# Nanobody variants against phosphoribosyl-ATP pyrophosphatase

The target was phosphoribosyl-ATP pyrophosphatase from *Halobacterium salinarum*.

Target sequence: MSDPLRELFDVIEDRKETMPENSYTASLLADDEKGENAALEKVGEEATEFLLAAKDGDTDELAHEGADVVYHMLVVLAQQDMDVEALLAELDDRR

Starting nanobody: QVQLVESGGGLVQPGGSLRLSCAASGFAVSRNFMTWVRQAPGKGPEWIATIFDNGHKAYDDSTKGRFTISRDNAKNTLYLQMTSLKPEDTALYYCAKVLHHDGFTDRPASIYRGPGTQVTVSS

Here is the predicted structure of the unmutated complex.
Amino acid sequence: MSDPLRELFDVIEDRKETMPENSYTASLLADDEKGENAALEKVGEEATEFLLAAKDGDTDELAHEGADVVYHMLVVLAQQDMDVEALLAELDDRR
Amino acid sequence: QVQLVESGGGLVQPGGSLRLSCAASGFAVSRNFMTWVRQAPGKGPEWIATIFDNGHKAYDDSTKGRFTISRDNAKNTLYLQMTSLKPEDTALYYCAKVLHHDGFTDRPASIYRGPGTQVTVSS
Repeated sequence: MSDPLRELFDVIEDRKETMPENSYTASLLADDEKGENAALEKVGEEATEFLLAAKDGDTDELAHEGADVVYHMLVVLAQQDMDVEALLAELDDRR
Repeated sequence: QVQLVESGGGLVQPGGSLRLSCAASGFAVSRNFMTWVRQAPGKGPEWIATIFDNGHKAYDDSTKGRFTISRDNAKNTLYLQMTSLKPEDTALYYCAKVLHHDGFTDRPASIYRGPGTQVTVSS
């Protein structure tokens, strides 16, 4: 079965390493004005949108905002030179 | 209520130029990913360019160098400057607010679009 979480992290890592011109991830990591805070602020913003979608009962938007939160969390992990496997190992350790 | 109204389309000769405008209301273009897509008759939608909320721009290879996306945040307006137009550029051009961005492809996953403006490139 596909593993979209690991696959998405691999794409983010590729963008971090190659910094392609058309990449939102690269633009986020290279934000001159906000530095490392650019990705951190997006996590907060998307988490707020996720909470608002839940309060509204909009399940389609909730799934979309949840995916956006996860995406930006993965960017933060990559920014800190962490691997998504560290997050997954933490969840496994709690079993 | 979110609204997008495109303008500036028309008939132009090959090699010509057009500037498309998109007046937005109900949201700020400066705080959103904004995109242009086009659709020729009998073809699927084709992404042209996106401007991210941080102002960074992304372009499809087929029109890169000929088309430029921009915005005027004070006028809440998105633009597409098109040059060196070819008959293959004939299409209905849509301005859109990106609802969700696809992190795998770096392309819009879903959009809210206006009614479009027709561009016809013909002798």

All structures and binding changes described here were predicted by a computational model, not observed in experiments.

## Around the target's Tyr24 and Ser27

The first variant combined Lys57Thr in the binder's CDR2 loop with Asp106Glu in CDR3. Lys57 had only grazed target Glu21 and Asn22, while Asp106 had formed a salt bridge with target Arg15, rested against Ser23 and hydrogen-bonded to the Tyr24 backbone. Predicted binding was about the same, so the starting design remained the running best. The longer glutamate kept those contacts and added hydrogen bonds to target Ser23 and Thr25, but binder His100 lost some of its own. Either acid seemed able to serve Arg15.

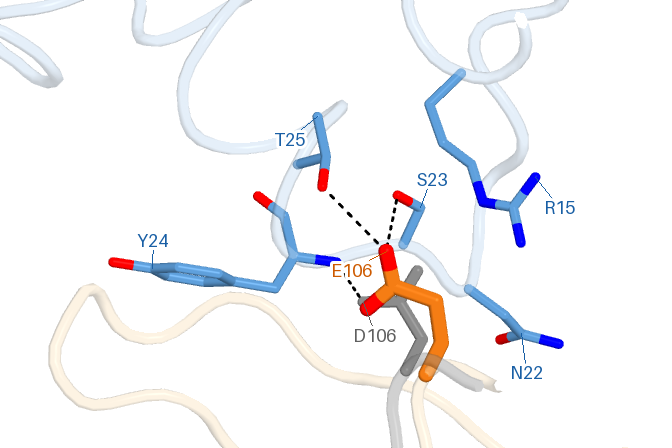
Asp106Glu is shown with the old side chain in gray, the new one in orange, and target residues including Arg15, Ser23 and Thr25 in blue. The close-ups each come from a single predicted structure, whose polar contacts are dashed; the discussion ignores those that don't recur across predictions.

Next came Phe33Lys in CDR1 with Tyr59Ala in CDR2. Phe33 had packed against target Tyr24, and Tyr59 had used its backbone to hydrogen-bond to target Asn22. This variant was a poorer predicted binder. Ala59 kept the backbone bond. Lys33 still lay against Tyr24 and even hydrogen-bonded to it, but brought a positive charge near target Lys42. Repulsion may have contributed, although the two changes were not tested separately.

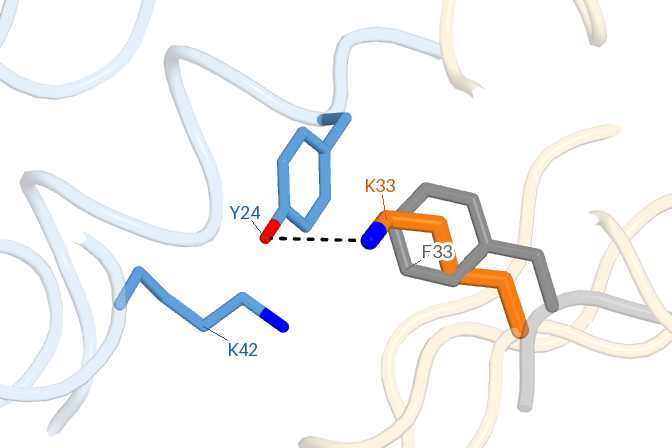
Phe33Lys is shown with target Tyr24 and Lys42.

Asn54Tyr replaced a CDR2 residue that had hydrogen-bonded to target Ser27. The change was expected to hurt. Tyrosine kept a bond to Ser27 and added packing against target Tyr24, Ser27 and Asp31, so the contacts offered no clear explanation. Touching more of the target did not guarantee a better prediction.

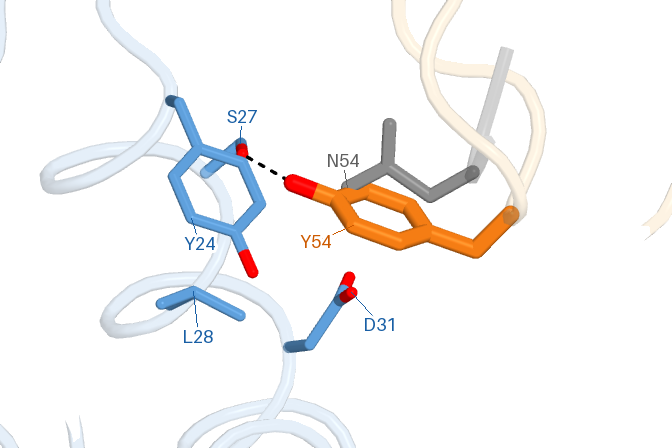
Asn54Tyr is shown among target Tyr24, Ser27, Leu28 and Asp31.

Phe33Asp was paired with Ala109Glu in CDR3. Phe33 had leaned on target Tyr24, whereas Ala109 had made no lasting contact. The result was a poorer predicted binder. Asp33 hardly reached Tyr24, and Glu109 only brushed target His64. Binder Asp53 also lost its salt bridge to target Lys42 and now sat near the like-charged target Asp31. Both variants that removed the ring at position 33 fared worse, suggesting that aromatic packing on Tyr24 mattered, though each carried a second change.

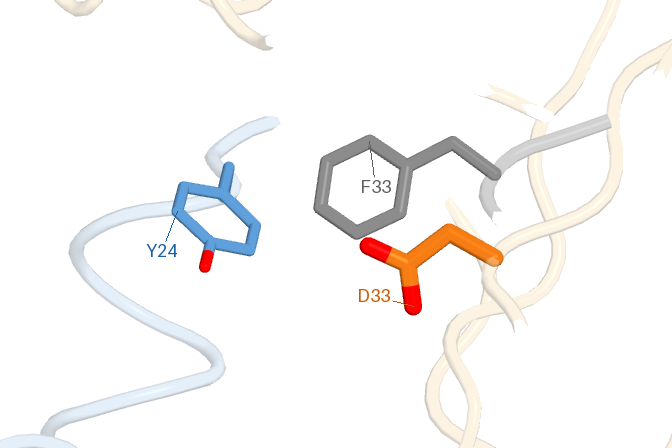
Phe33Asp is shown beside target Tyr24.

## CDR3 along the target's helices, and neighbouring CDR2

His101Arg and Gly103Tyr were made together in CDR3. His101 had packed against target Tyr24, and Gly103 had only skimmed target Leu8, Val11 and Tyr71. This variant was a far better predicted binder and became the running best. Arg101 reached both Tyr24 and Tyr71. Tyr103 settled against target Leu8, Ala67, Asp68 and Tyr71, hydrogen-bonding to the side chain and backbone of Asp68. Glycine has no side chain, so the ring plausibly filled vacant, partly hydrophobic space, but the gain belonged to the pair.

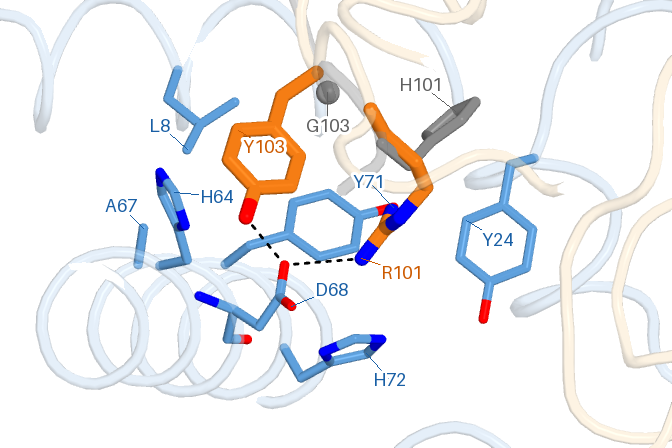
Gly103Tyr and His101Arg are shown with target residues including Leu8, Tyr24, Asp68 and Tyr71.

On that background, Phe52Glu replaced a CDR2 ring that had rested on target Ser23 and Tyr24. It was expected neither to help nor to hurt, and was not kept. Glutamate still touched Tyr24 and gained a hydrogen bond to target Ser27, which perhaps compensated for the missing ring.

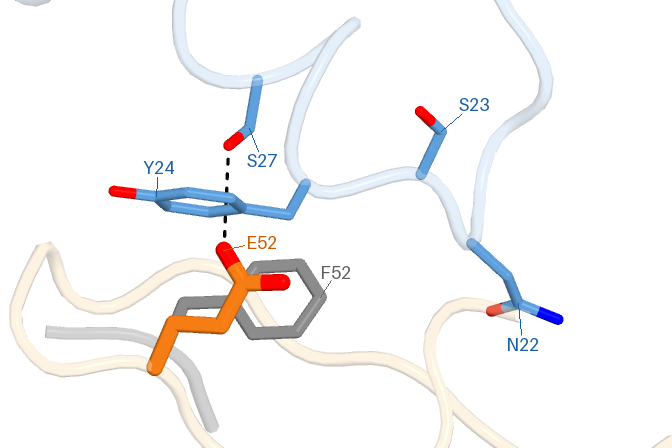
Phe52Glu is shown with target Asn22, Ser23, Tyr24 and Ser27.

Another variant joined Lys57Leu to His100Lys. Lys57 had lain at the fringe of target Glu21 and Asn22, while His100 in CDR3 had both packed against and hydrogen-bonded to target His64. Predicted binding hardly moved, and the running best stood. Leu57 stayed peripheral, and Lys100 kept the packing without the bond. A new backbone bond from binder Leu99 to His64, and a salt bridge from binder Arg31 to target Glu45, may have offset that loss.

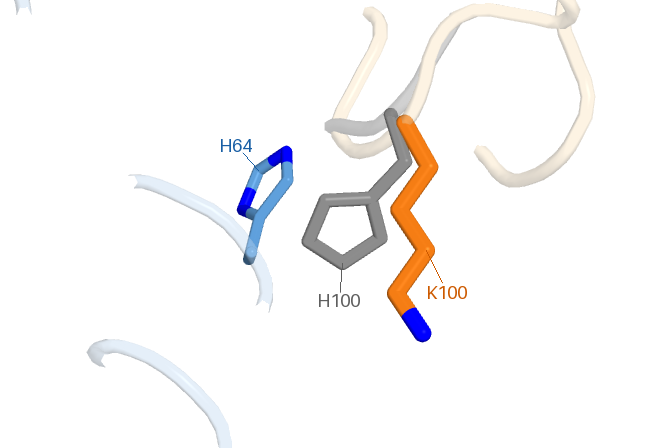
His100Lys is shown next to target His64.

Tyr103Phe removed the hydroxyl from the ring that had hydrogen-bonded to target Asp68 and packed among Leu8, Ala67, Asp68 and Tyr71. The change was expected to help slightly and was carried forward. Phenylalanine gave up the hydrogen bonds but retained the packing, so in this setting the ring seemed to be what counted. A hydroxyl must shed water to enter an interface, and its new bonds do not always repay that cost.

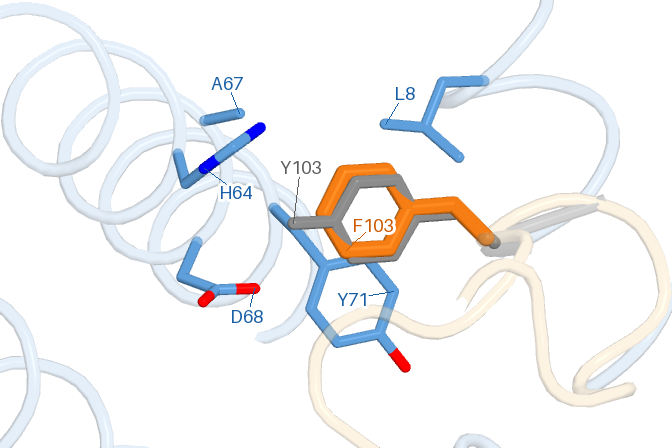
Tyr103Phe is shown among target Leu8, His64, Ala67, Asp68 and Tyr71.

Ala28Thr in CDR1 then accompanied Arg101Tyr. Ala28 had made no consistent contact, while Arg101 had lain against target Tyr24 and Tyr71. The pair gave a better predicted binder and the new running best. Thr28 still did not engage the target, and Tyr101 only grazed target Asn22 and Tyr24. Meanwhile, binder Phe103 traded its packing on target Leu8 and Ala67 for Tyr24. The new residues' own contacts did not explain the gain, though a resettling of CDR3 might have contributed.

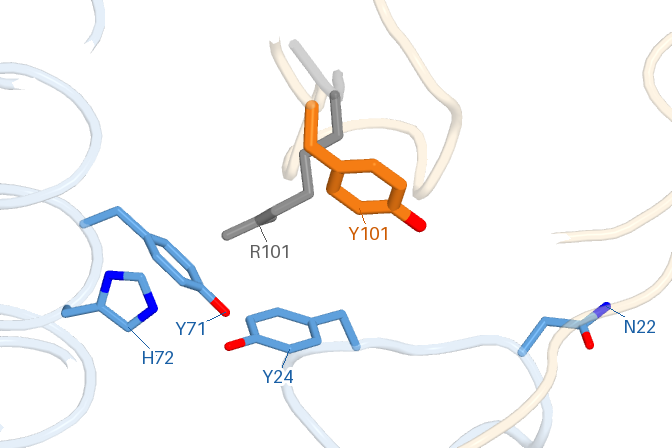
Arg101Tyr is shown with target Asn22, Tyr24, Tyr71 and His72.

Arg31Asn in CDR1 was tried with Phe104Glu in CDR3. Arg31 had made only glancing contact with target Glu45. Phe104 had covered Glu7, Leu8 and Val11 on the target's first helix, with its backbone hydrogen-bonded to Arg15. Together the changes were expected to hurt. Asn31 had no stable partner, and Glu104 kept the backbone bond but packed only on Val11. Replacing a large hydrophobic ring with a charge on this largely nonpolar patch was a likely, though unisolated, cause.

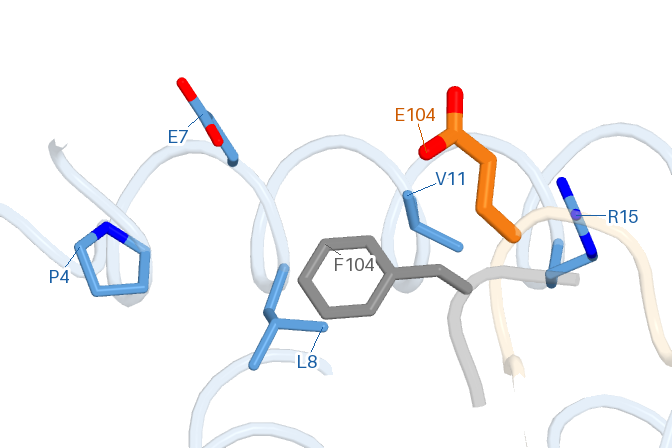
Phe104Glu is shown with target Pro4, Glu7, Leu8, Val11 and Arg15.

Phe52Tyr and Phe103Tyr each added a hydroxyl to a binder ring. Both rings had touched target Tyr24, and Phe103 had also met target Tyr71. This was a better predicted binder, and both changes entered the running best. Tyr52 spread across target Ser23, Tyr24 and Ser27 and hydrogen-bonded to the Tyr24 backbone. Tyr103 kept its packing and regained a bond to target Asp68. Either hydroxyl could have contributed. Removing the one at 103 had earlier been slightly favorable, so its value may have depended on its surroundings, which now included binder Tyr101.

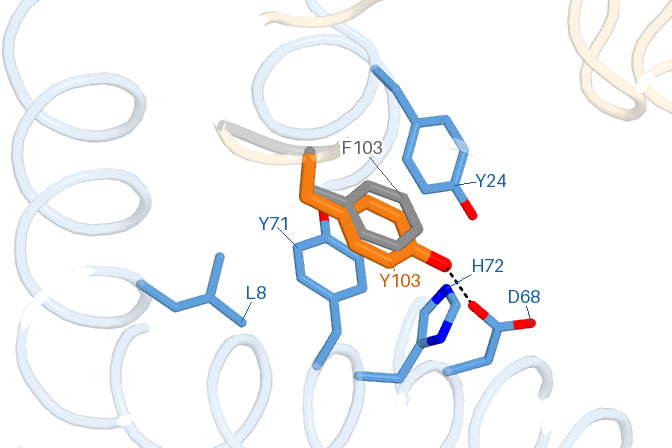
Phe103Tyr is shown with target residues including Tyr24, Asp68 and Tyr71.

His100Gln came with Phe104Leu. In the running best, His100 had hydrogen-bonded to target Glu61 and rested on His64, while Phe104 had covered target Pro4, Glu7 and Leu8. The variant was a poorer predicted binder. Gln100 packed against and bonded to His64, but not Glu61. Leu104 kept Glu7, Leu8 and the backbone bond to target Arg15 but no longer packed on Pro4. With the earlier glutamate result, this suggested that the helix preferred a broad ring even to a smaller hydrophobic group, although neither variant changed position 104 alone.

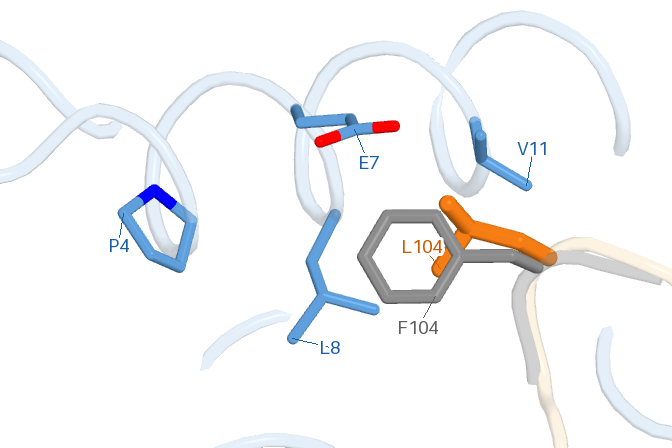
Phe104Leu is shown against target Pro4, Glu7, Leu8 and Val11.

## CDR2 beside the target's Ser23 and Ser27

Asn54Ser shortened the binder side chain that had hydrogen-bonded to target Ser27. Predicted binding was essentially unchanged, and Asn54 stayed. Serine lost the bond and only brushed target Asp31, while binder His56 gained a hydrogen bond to Asp31. The bond to Ser27 thus seemed dispensable, and the earlier trouble with tyrosine may have come from its bulk.

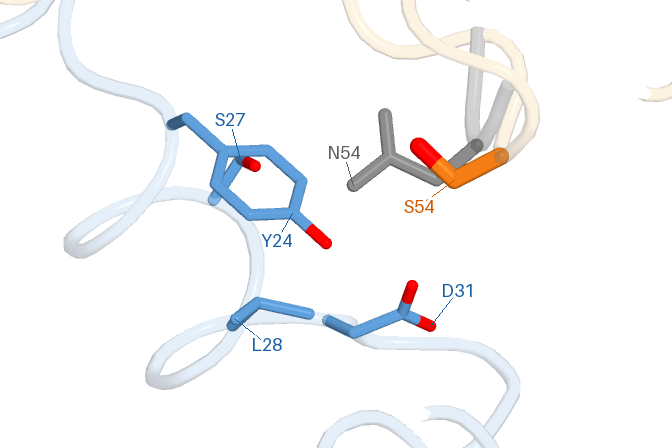
Asn54Ser is shown among target Tyr24, Ser27, Leu28 and Asp31.

Tyr52Phe took the hydroxyl back off a residue that had touched target Ser23, Tyr24 and Ser27 and bonded to the Tyr24 backbone. The variant was a comparable predicted binder, so Tyr52 was retained. Phe52 packed on Tyr24 alone, implying that the extra contacts were worth little. Because this variant kept Tyr103, it also pointed to Phe103Tyr as the likelier source of the gain when both hydroxyls were added.

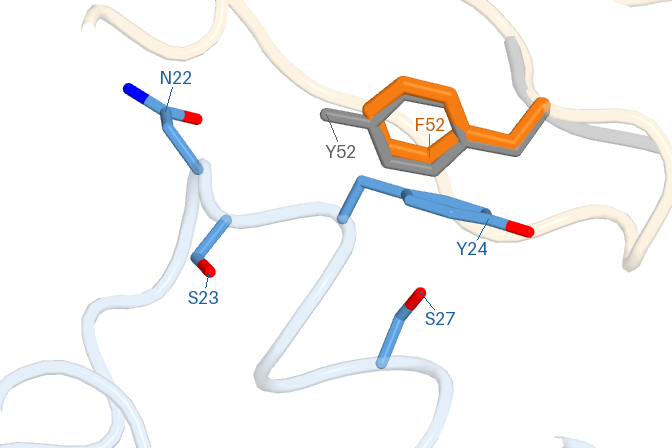
Tyr52Phe is shown with target Asn22, Ser23, Tyr24 and Ser27.

Tyr52Val with His100Gly removed two binder rings. Tyr52 had spanned target Ser23, Tyr24 and Ser27, and His100 had engaged target Glu61 and His64. The pair was expected to make little difference and was not adopted. Val52 still touched Tyr24, Gly100 made no regular contact, and binder His56 picked up contacts with target Asn22 and Ser23. Neither ring appeared essential, perhaps partly because His56 compensated.

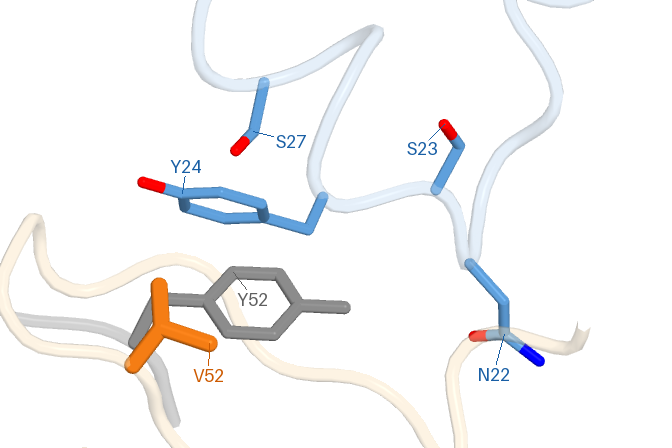
Tyr52Val is shown beside target Asn22, Ser23, Tyr24 and Ser27.

## The whole interface

The best design overall was the variant that introduced Phe52Tyr and Phe103Tyr. It differed from the start by Ala28Thr, Phe52Tyr, His101Tyr and Gly103Tyr, and was a far better predicted binder with a confidently modelled interface.

Final nanobody: QVQLVESGGGLVQPGGSLRLSCAASGFTVSRNFMTWVRQAPGKGPEWIATIYDNGHKAYDDSTKGRFTISRDNAKNTLYLQMTSLKPEDTALYYCAKVLHYDYFTDRPASIYRGPGTQVTVSS

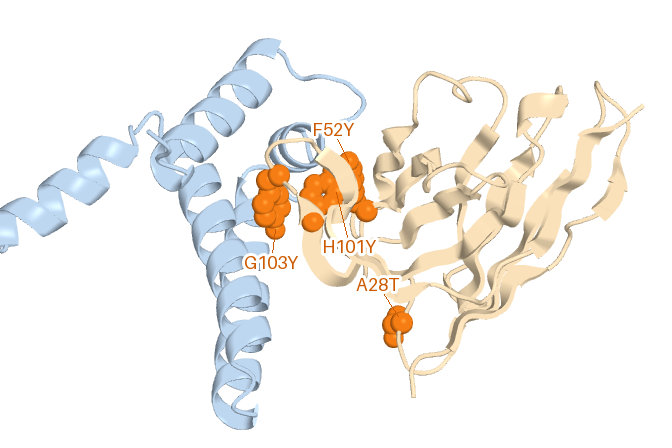
The final complex is shown with the target in pale blue, the binder in pale orange, and the side chains that differ from the start as orange spheres.

The predictions favored a binder that laid aromatic rings against the target's helices. Binder position 103 did best with a ring against target Tyr71 and Asp68, and the choice between tyrosine and phenylalanine seemed to depend on context. Phenylalanine was favored at 104, on the helix bearing target Leu8, and at 33, against target Tyr24. Binder Tyr101 also packed on Tyr24 in the final model, though its contribution was never separated from that of Thr28.

Around these rings, the best design kept salt bridges from binder Asp106, Asp53 and Lys64 to target Arg15, Lys42 and Glu21, respectively. Only position 106 was varied, and it accepted either acid. Binder positions 52, 57 and 100 tolerated quite different side chains, while 54 suited a small polar one. The predictions argued against a bulky ring at 54 and, on the evidence of paired changes, against a charge at 33 or an acidic or smaller replacement for the ring at 104.